The target, a bacterial PH domain-containing protein: MSWLEIDGHHLRVRFTRAEHVLGLVRDQSVPLTSIESVALVRSWREARGVRVGLDLLGLRRIGTWRRKGHRQLVSLARGVPALRIGLRGEKYDELLISTPEVELLESCLSWRPSASAAES

The starting binder, a nanobody of 125 residues: EVQLVESGGGVVQPGGSLRLSCAASGFTFSDYYMYWYRQAAGIERELIAYISTDGSAHYVDSVKGRFTISRDNSENTMYLQMNSLRAEDTGLYYCARPKSPRTGPVFGAEGMDHWGQGTLVTVSS

Structure prediction before any mutation:
């Protein structure tokens, strides 16, 4: 299963070796300052458009979804909530990543984009 | 050679307290974020708390205010103080180390390369 790391001023999306191959994806590193939005989502309908990668009907989605002017990096797993991360000025316009740690990650990212909102 | 050994689990009544320890060896403990996971029967491990290299603690909402994570870098040990225990806290508690030192927080069990054996916590009346 893919995972996320925050390292210095970057958010990194990491994939297993199998995910690299099956999803035709590579690890990503985006500046925290490129993050425009963070939202919890529970619906796989959030991945929209033409797919390049893996879609195992309700089990896993891994790859790139494209529609006019919009590119999503997707890693979804059955029964696992996902975080939708909107980006500005990056290769992907959006990251859509399932993680069991969604609450901690969402809190951590909300802290980063708004320093006053993340004070604790 | 990297070892993580949890201890301090046991049986307690609801409302009770336990203190878990994670003794680390075989690596530079002070360079790593450290993580507590728990696993109830029939479900996947869930992250409950993590602590940065400088001691900044972070918790999931279900344990916030009841659990306290801490570390002692001179003794290569991480702790989890668990207060106001509930039946849903029953499970096997693991400490975990991420793949890389000083990488900041890691969100996902696949980002961990070493796990302890676990220590069992049972909360029952």
């Amino acid at each position: 299963m893919s995972w996320l790391e925050i390292d210095g001023h970057h958010l990194r999306v990491r994939f297993t070796r199998a995910e690299h191959v099956l999803g035709l994806v590579r690890d990503q590193s985006v500046p925290l300052t490129s993050i425009e939005s963070v939202a919890l989502v529970r619906s796989w309908r959030e991945a929209r458009g033409v797919r390049v990668g893996l879609d195992l009907l309700g089990l896993r989605r891994i790859g790139t979804w494209r529609r006019k002017g919009h590119r999503q990096l997707v890693s979804l797993a059955r029964g696992v909530p996902a975080l939708r991360i909107g980006l500005r000025g990056e290769k992907y316009d959006e990251l859509l990543i399932s993680t069991p740690e969604v609450e901690l990650l969402e809190s951590c990212l909300s802290w980063r984009p708004s320093a006053s909102a993340a004070e604790s | 050679e990297v070892q993580l050994v949890e201890s301090g689990g046991g049986v307690v009544q609801p409302g009770g307290s336990l203190r878990l320890s994670c003794a680390a060896s075989g690596f530079t403990f002070s360079d790593y974020y450290m993580y507590w996971y728990r696993q109830a029967a029939g479900i996947e491990r869930e992250l409950i708390a993590y602590i940065s290299t400088d001691g900044s603690a972070h918790y999931v909402d279900s344990v916030k205010g009841r659990f306290t994570i801490s570390r002692d870098n001179s003794e290569n040990t991480m702790y989890l103080q668990m207060n106001s225990l509930r039946a849903e806290d029953t499970g096997l508690y693991y400490c975990a180390r991420p793949k890389s030192p000083r990488t900041g927080p890691v969100f996902g069990a696949e980002g961990m390369d070493h796990w302890g054996q676990g220590t069992l916590v049972t909360v029952s009346s």

The site combined a target strand, W3 to D7, with a helix bearing E103, L104, L105 and C108. Target M1, R12, R14 and E101 lay nearby. The binder's CDR3 ran along the strand, while its L47, Y50 and V60 rested on target L104. Numbering is sequential along each chain, without an antibody scheme, and all mutations were in the binder. All structures and effects on binding described here came from a prediction model, and none was measured in a laboratory.

## Mutant 1: H58A

H58A left predicted affinity about the same and was not kept. Histidine at this CDR2 position only grazed target L104, as did alanine, so the ring apparently contributed little.

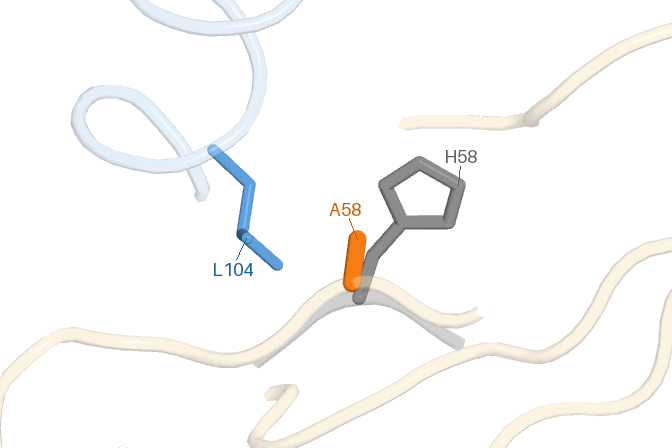
H58A beside target L104, with the old side chain in gray, the new one in orange and target residues in blue. Each close-up shows one of several predicted models, with close polar atoms joined by dashes; the text goes by what most predictions agree on, which may be fewer bonds.

## Mutant 2: S100R/A109K

S100R/A109K, in CDR3, was predicted to bind more tightly and became the parent sequence. Binder S100 had made no lasting contact, and arginine now sat near the similarly charged target R14. Binder K109 merely brushed target E101, as alanine had. These contacts did not explain the gain, although added positive charge may have suited a largely acidic site.

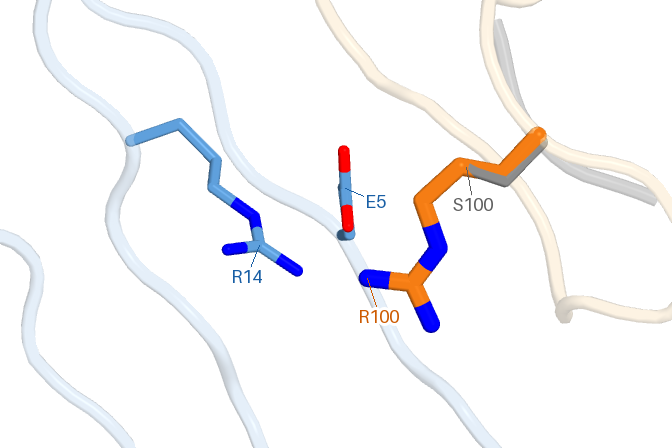
S100R with target E5 and R14.

## Mutant 3: P105R/G111F

P105R/G111F was strongly disfavored by the calculation, which found no reliable bound arrangement. In the parent sequence, P105 lay against target I6 and shared a backbone hydrogen bond with it, while G111 skimmed target W3. Replacing a rigid proline and a small glycine with bulky residues may have reshaped CDR3.

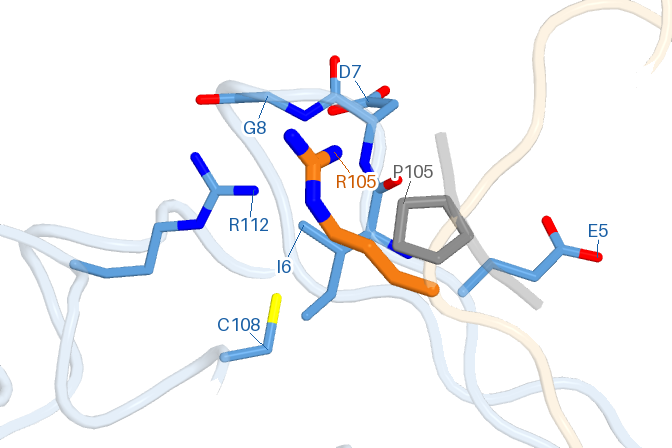
P105R overlaid on the parent's pose, with target E5 to G8, C108 and R112.

## Mutant 4: T103V/G104N

With T103V/G104N, predicted affinity fell sharply. Binder position 103 traded a glancing contact with target D7 for packing against target E5, and N104 kept glycine's backbone hydrogen bond to target I6. Further along CDR3, F107 lost its packing against target L4 and I6. The loop seemed to have shifted, but neither mutation could be singled out as the cause.

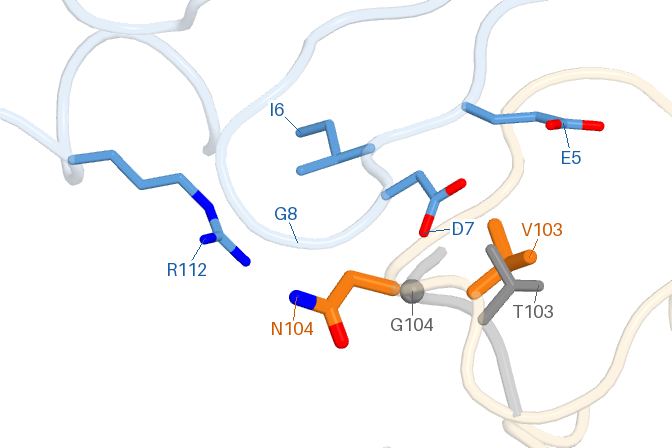
T103V/G104N with target E5 to G8 and R112.

## Mutant 5: Y59D/F107D

Y59D/F107D was predicted to bind far more weakly, and its placement was uncertain. Y59, in CDR2, had scarcely reached target L104. F107, in CDR3, had nestled among target L4, I6, E101, L104, L105 and C108, with a backbone hydrogen bond to L4. A charged aspartate would probably be costly in this mostly hydrophobic pocket between strand and helix.

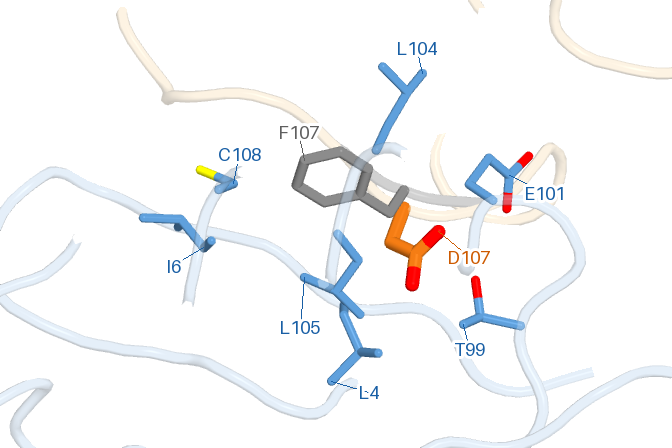
F107D overlaid on the parent's pose, among target L4, I6, E101, L104, L105 and C108.

## Mutant 6: Y59A/R100K/F107N

Y59A/R100K/F107N was far inferior by the score and yielded no trustworthy complex. Lysine preserved the charge that had lain near target R14, and alanine replaced a tyrosine at the fringe of the site. The likeliest culprit was F107N, which offered the target's leucines a small polar amide in place of an aromatic ring.

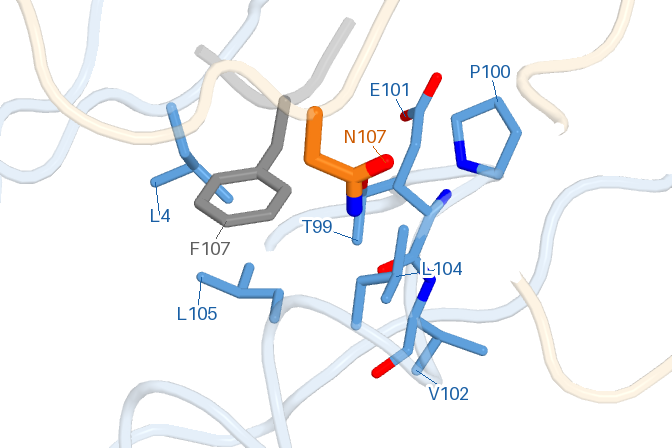
F107N overlaid on the parent's pose, near target L4, E101, L104 and L105.

## Mutant 7: R100S/F107T

R100S/F107T was predicted to diminish binding greatly, leaving the binder without a dependable position. It removed the arginine near target R14 and shortened the side chain in the pocket. Threonine was probably too small and polar to replace phenylalanine, though the reversion to serine may also have mattered.

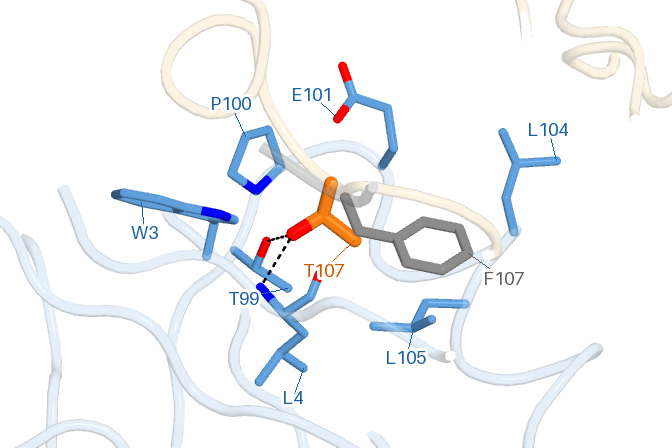
F107T with target W3, L4, E101, L104 and L105.

## Mutant 8: V106Y/G108K

For V106Y/G108K, predicted affinity fell steeply and no clear binding mode emerged. Binder V106 had leaned on target E5, and the backbone of G108 had hydrogen-bonded to target E101. Larger side chains on either side of binder F107 may have crowded this closely fitted stretch.

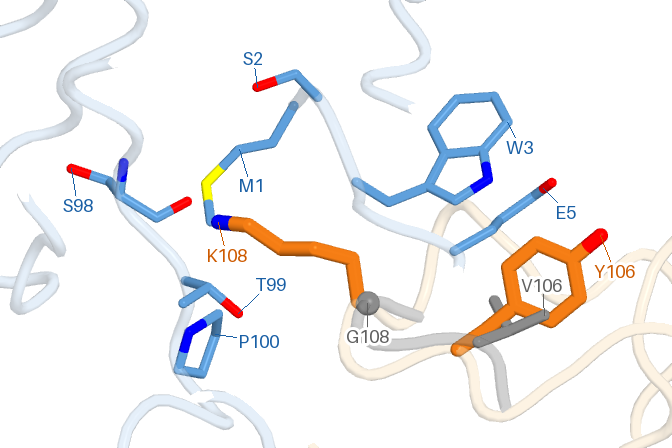
V106Y/G108K overlaid on the parent's pose, with target M1 to W3, E5 and S98 to P100.

## Mutant 9: R100W/F107W/E110W

R100W/F107W/E110W was heavily disfavored by the calculation and could not be placed with confidence. Besides the arginine near target R14 and the phenylalanine in the pocket, it replaced binder E110, which had rested on target M1 and W3. The combined bulk may have been excessive, but whether tryptophan alone could serve at binder position 107 remained open.

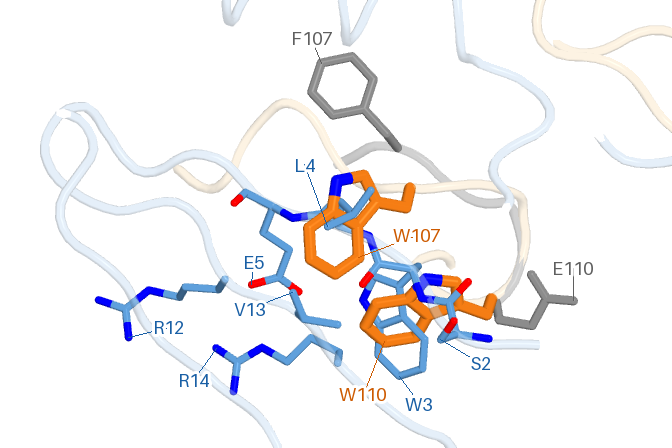
F107W/E110W overlaid on the parent's pose, with target S2 to E5 and R12 to R14.

## Mutant 10: Y59N

Y59N was level with the parent sequence by the score and was not adopted. Asparagine, like tyrosine, hardly met target L104, while binder D61 gained packing against target E103. This tolerance pointed to F107 as the main loss in mutants 5 and 6, although those carried other replacements for Y59.

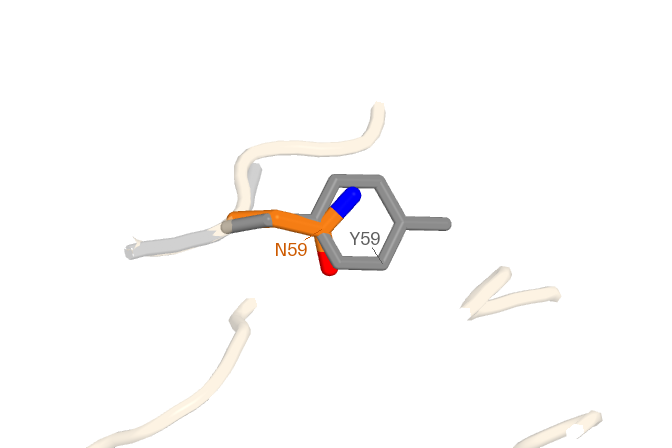
Y59N, with no target residue close enough to be drawn.

## Mutant 11: K99Y/G104N

K99Y/G104N was predicted to bind much more weakly, with no credible pose. In CDR3, K99 had lain against target W3, and G104 had paired with the backbone of target I6. Both mutants containing G104N fared badly, suggesting that the loop needed glycine's flexibility there, but that mutation was never tested alone.

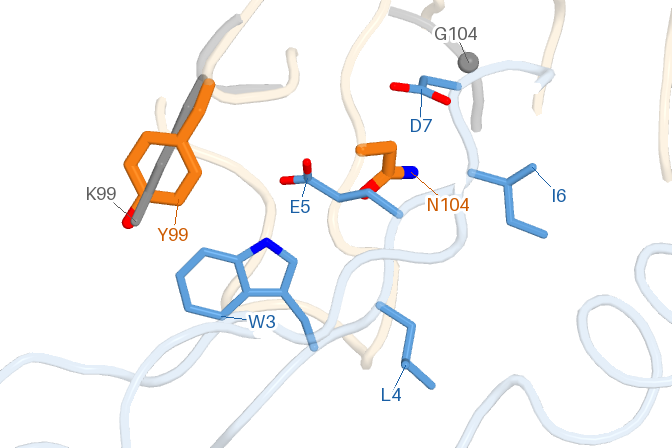
K99Y/G104N overlaid on the parent's pose, along target W3 to D7.

## Mutant 12: V106G/G108D/G111K

V106G/G108D/G111K proved greatly inferior by the score, and its bound geometry was unresolved. It removed the valine that touched target E5 and put lysine at a position near target W3. It also introduced aspartate where the binder's backbone had bonded to target E101, possibly setting up repulsion between the acids.

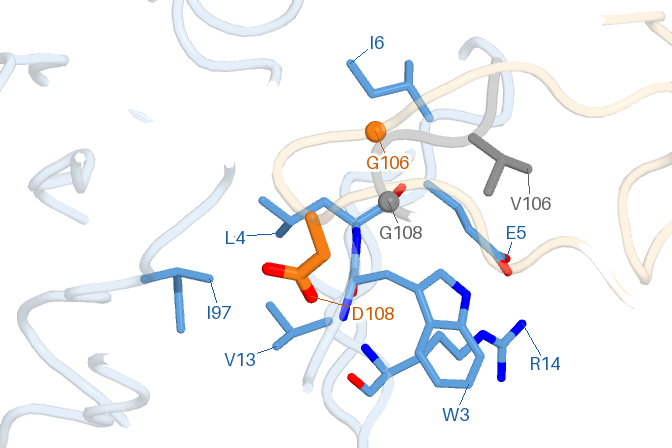
V106G/G108D overlaid on the parent's pose, with target W3 to I6, V13, R14 and I97.

## Mutant 13: H58N/K99E/E110D

H58N/K99E/E110D was predicted to boost binding and joined S100R/A109K in the parent sequence. Where binder K99 had packed against target W3, glutamate formed a salt bridge with target R14, despite lying near the acidic target E5. The shorter binder D110 stayed against target W3 and hydrogen-bonded to the backbone of target M1.

Binder position 58 had no persistent contact before or after. Elsewhere, binder L47 left target L104, and binder R100 approached the positive target R12. The new salt bridge and hydrogen bond plausibly outweighed these costs, though no single mutation could be credited.

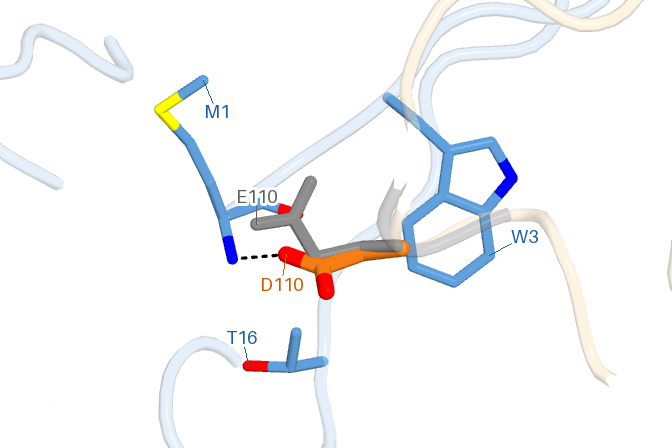
E110D with target M1, W3 and T16.

## Mutant 14: V106N

V106N alone made predicted affinity fall drastically, and no convincing complex remained. Valine had packed against target E5, between binder residues that paired with the target's backbone. Its branched side chain favors an extended conformation more than asparagine does. A need for that compact shape would also fit the earlier mutants with tyrosine or glycine here.

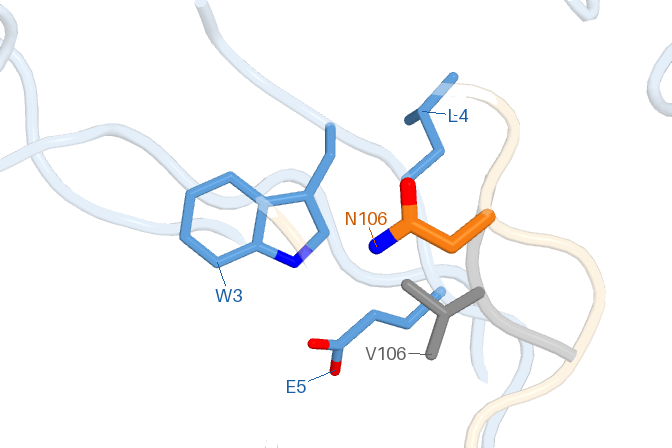
V106N overlaid on the parent's pose, with target W3, L4 and E5.

## Mutant 15: F107R/D110K/G111F

F107R/D110K/G111F was predicted to diminish binding severely, with the pose again in doubt. Arginine brought charge to the position facing the hydrophobic pocket, lysine replaced the aspartate bonded to target M1, and phenylalanine added bulk near target W3. Any of these could have contributed.

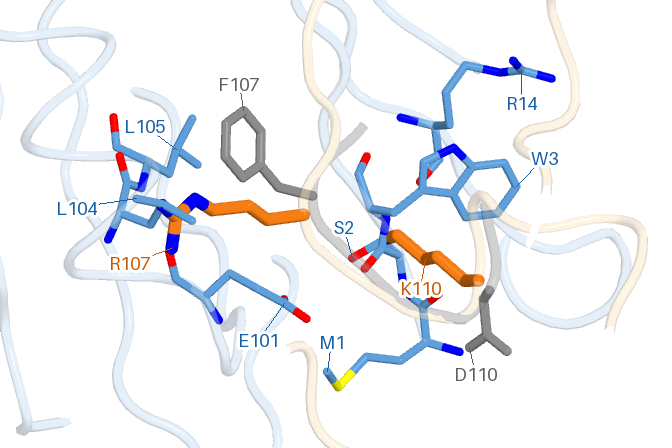
F107R/D110K overlaid on the parent's pose, with target M1 to W3, R14, E101, L104 and L105.

## Mutant 16: R102L

R102L was favored by the calculation and entered the parent sequence. Arginine at this CDR3 position had found no stable partner, whereas leucine packed against target E5 and D7. Neighboring binder T103 gained hydrogen bonds to target D7 and the backbone of target G8, although binder F107 lost its packing on target I6. Even beside acidic residues, leucine served better than arginine, perhaps by seating the loop against the strand.

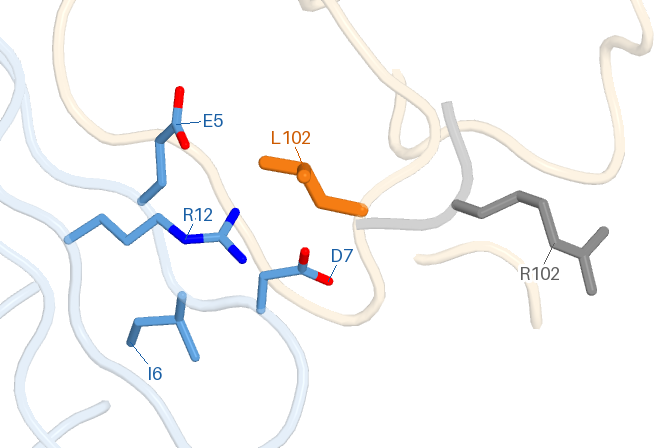
R102L with target E5, I6, D7 and R12.

## Mutant 17: L102K/D110R

L102K/D110R was predicted to bind more weakly and was set aside. Lysine lost leucine's packing on target E5 and D7, resembling the earlier arginine. Binder R110 still lay against target M1 and W3 but lacked aspartate's hydrogen bond. A salt bridge that the parent sequence had by then formed between its R100 and target E5 also disappeared.

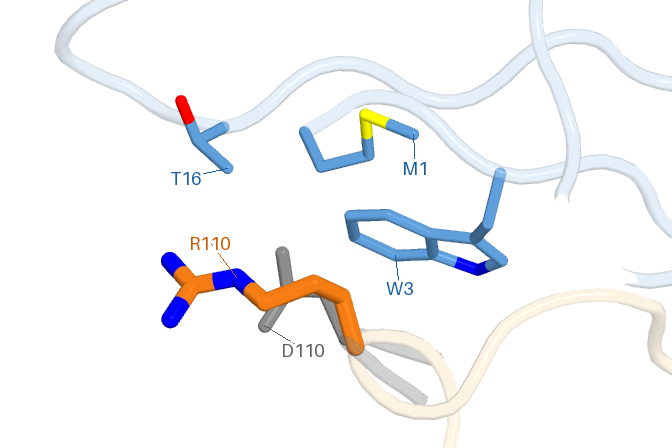
D110R with target M1, W3 and T16.

## The resulting design

Mutant 16 was the best overall. It carried H58N/K99E/S100R/R102L/A109K/E110D and was predicted to bind far more tightly than the starting nanobody, with a confidently modelled interface.

Its sequence: EVQLVESGGGVVQPGGSLRLSCAASGFTFSDYYMYWYRQAAGIERELIAYISTDGSANYVDSVKGRFTISRDNSENTMYLQMNSLRAEDTGLYYCARPERPLTGPVFGKDGMDHWGQGTLVTVSS

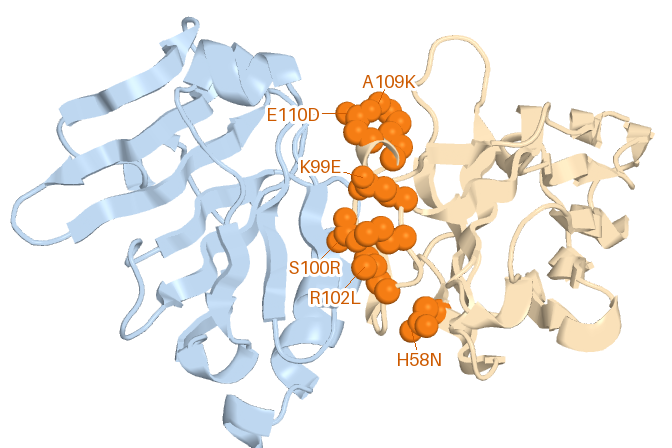
The whole final complex, with the target in pale blue, the binder in pale orange and side chains that differ from the start as orange spheres.

The predictions favored a CDR3 that paired with the target's backbone, through binder G104 and P105 at target I6 and binder F107 at target L4. They preferred phenylalanine at 107, against target E101, L104, L105 and C108, and a compact valine at 106. Around that core they favored a nonpolar leucine at binder position 102 and a hydrogen-bonding threonine at 103. Combined mutations gave less direct support to binder E99 facing target R14, R100 facing target E5, and a short acidic D110 beside target M1.

The predictions argued against polar or charged replacements for binder F107, asparagine at 106 and positive side chains at 102. Mutants replacing P105 or the glycines at 104, 108 and 111 were also strongly disfavored, though always with other mutations present. The single changes at CDR2 positions 58 and 59 made little difference.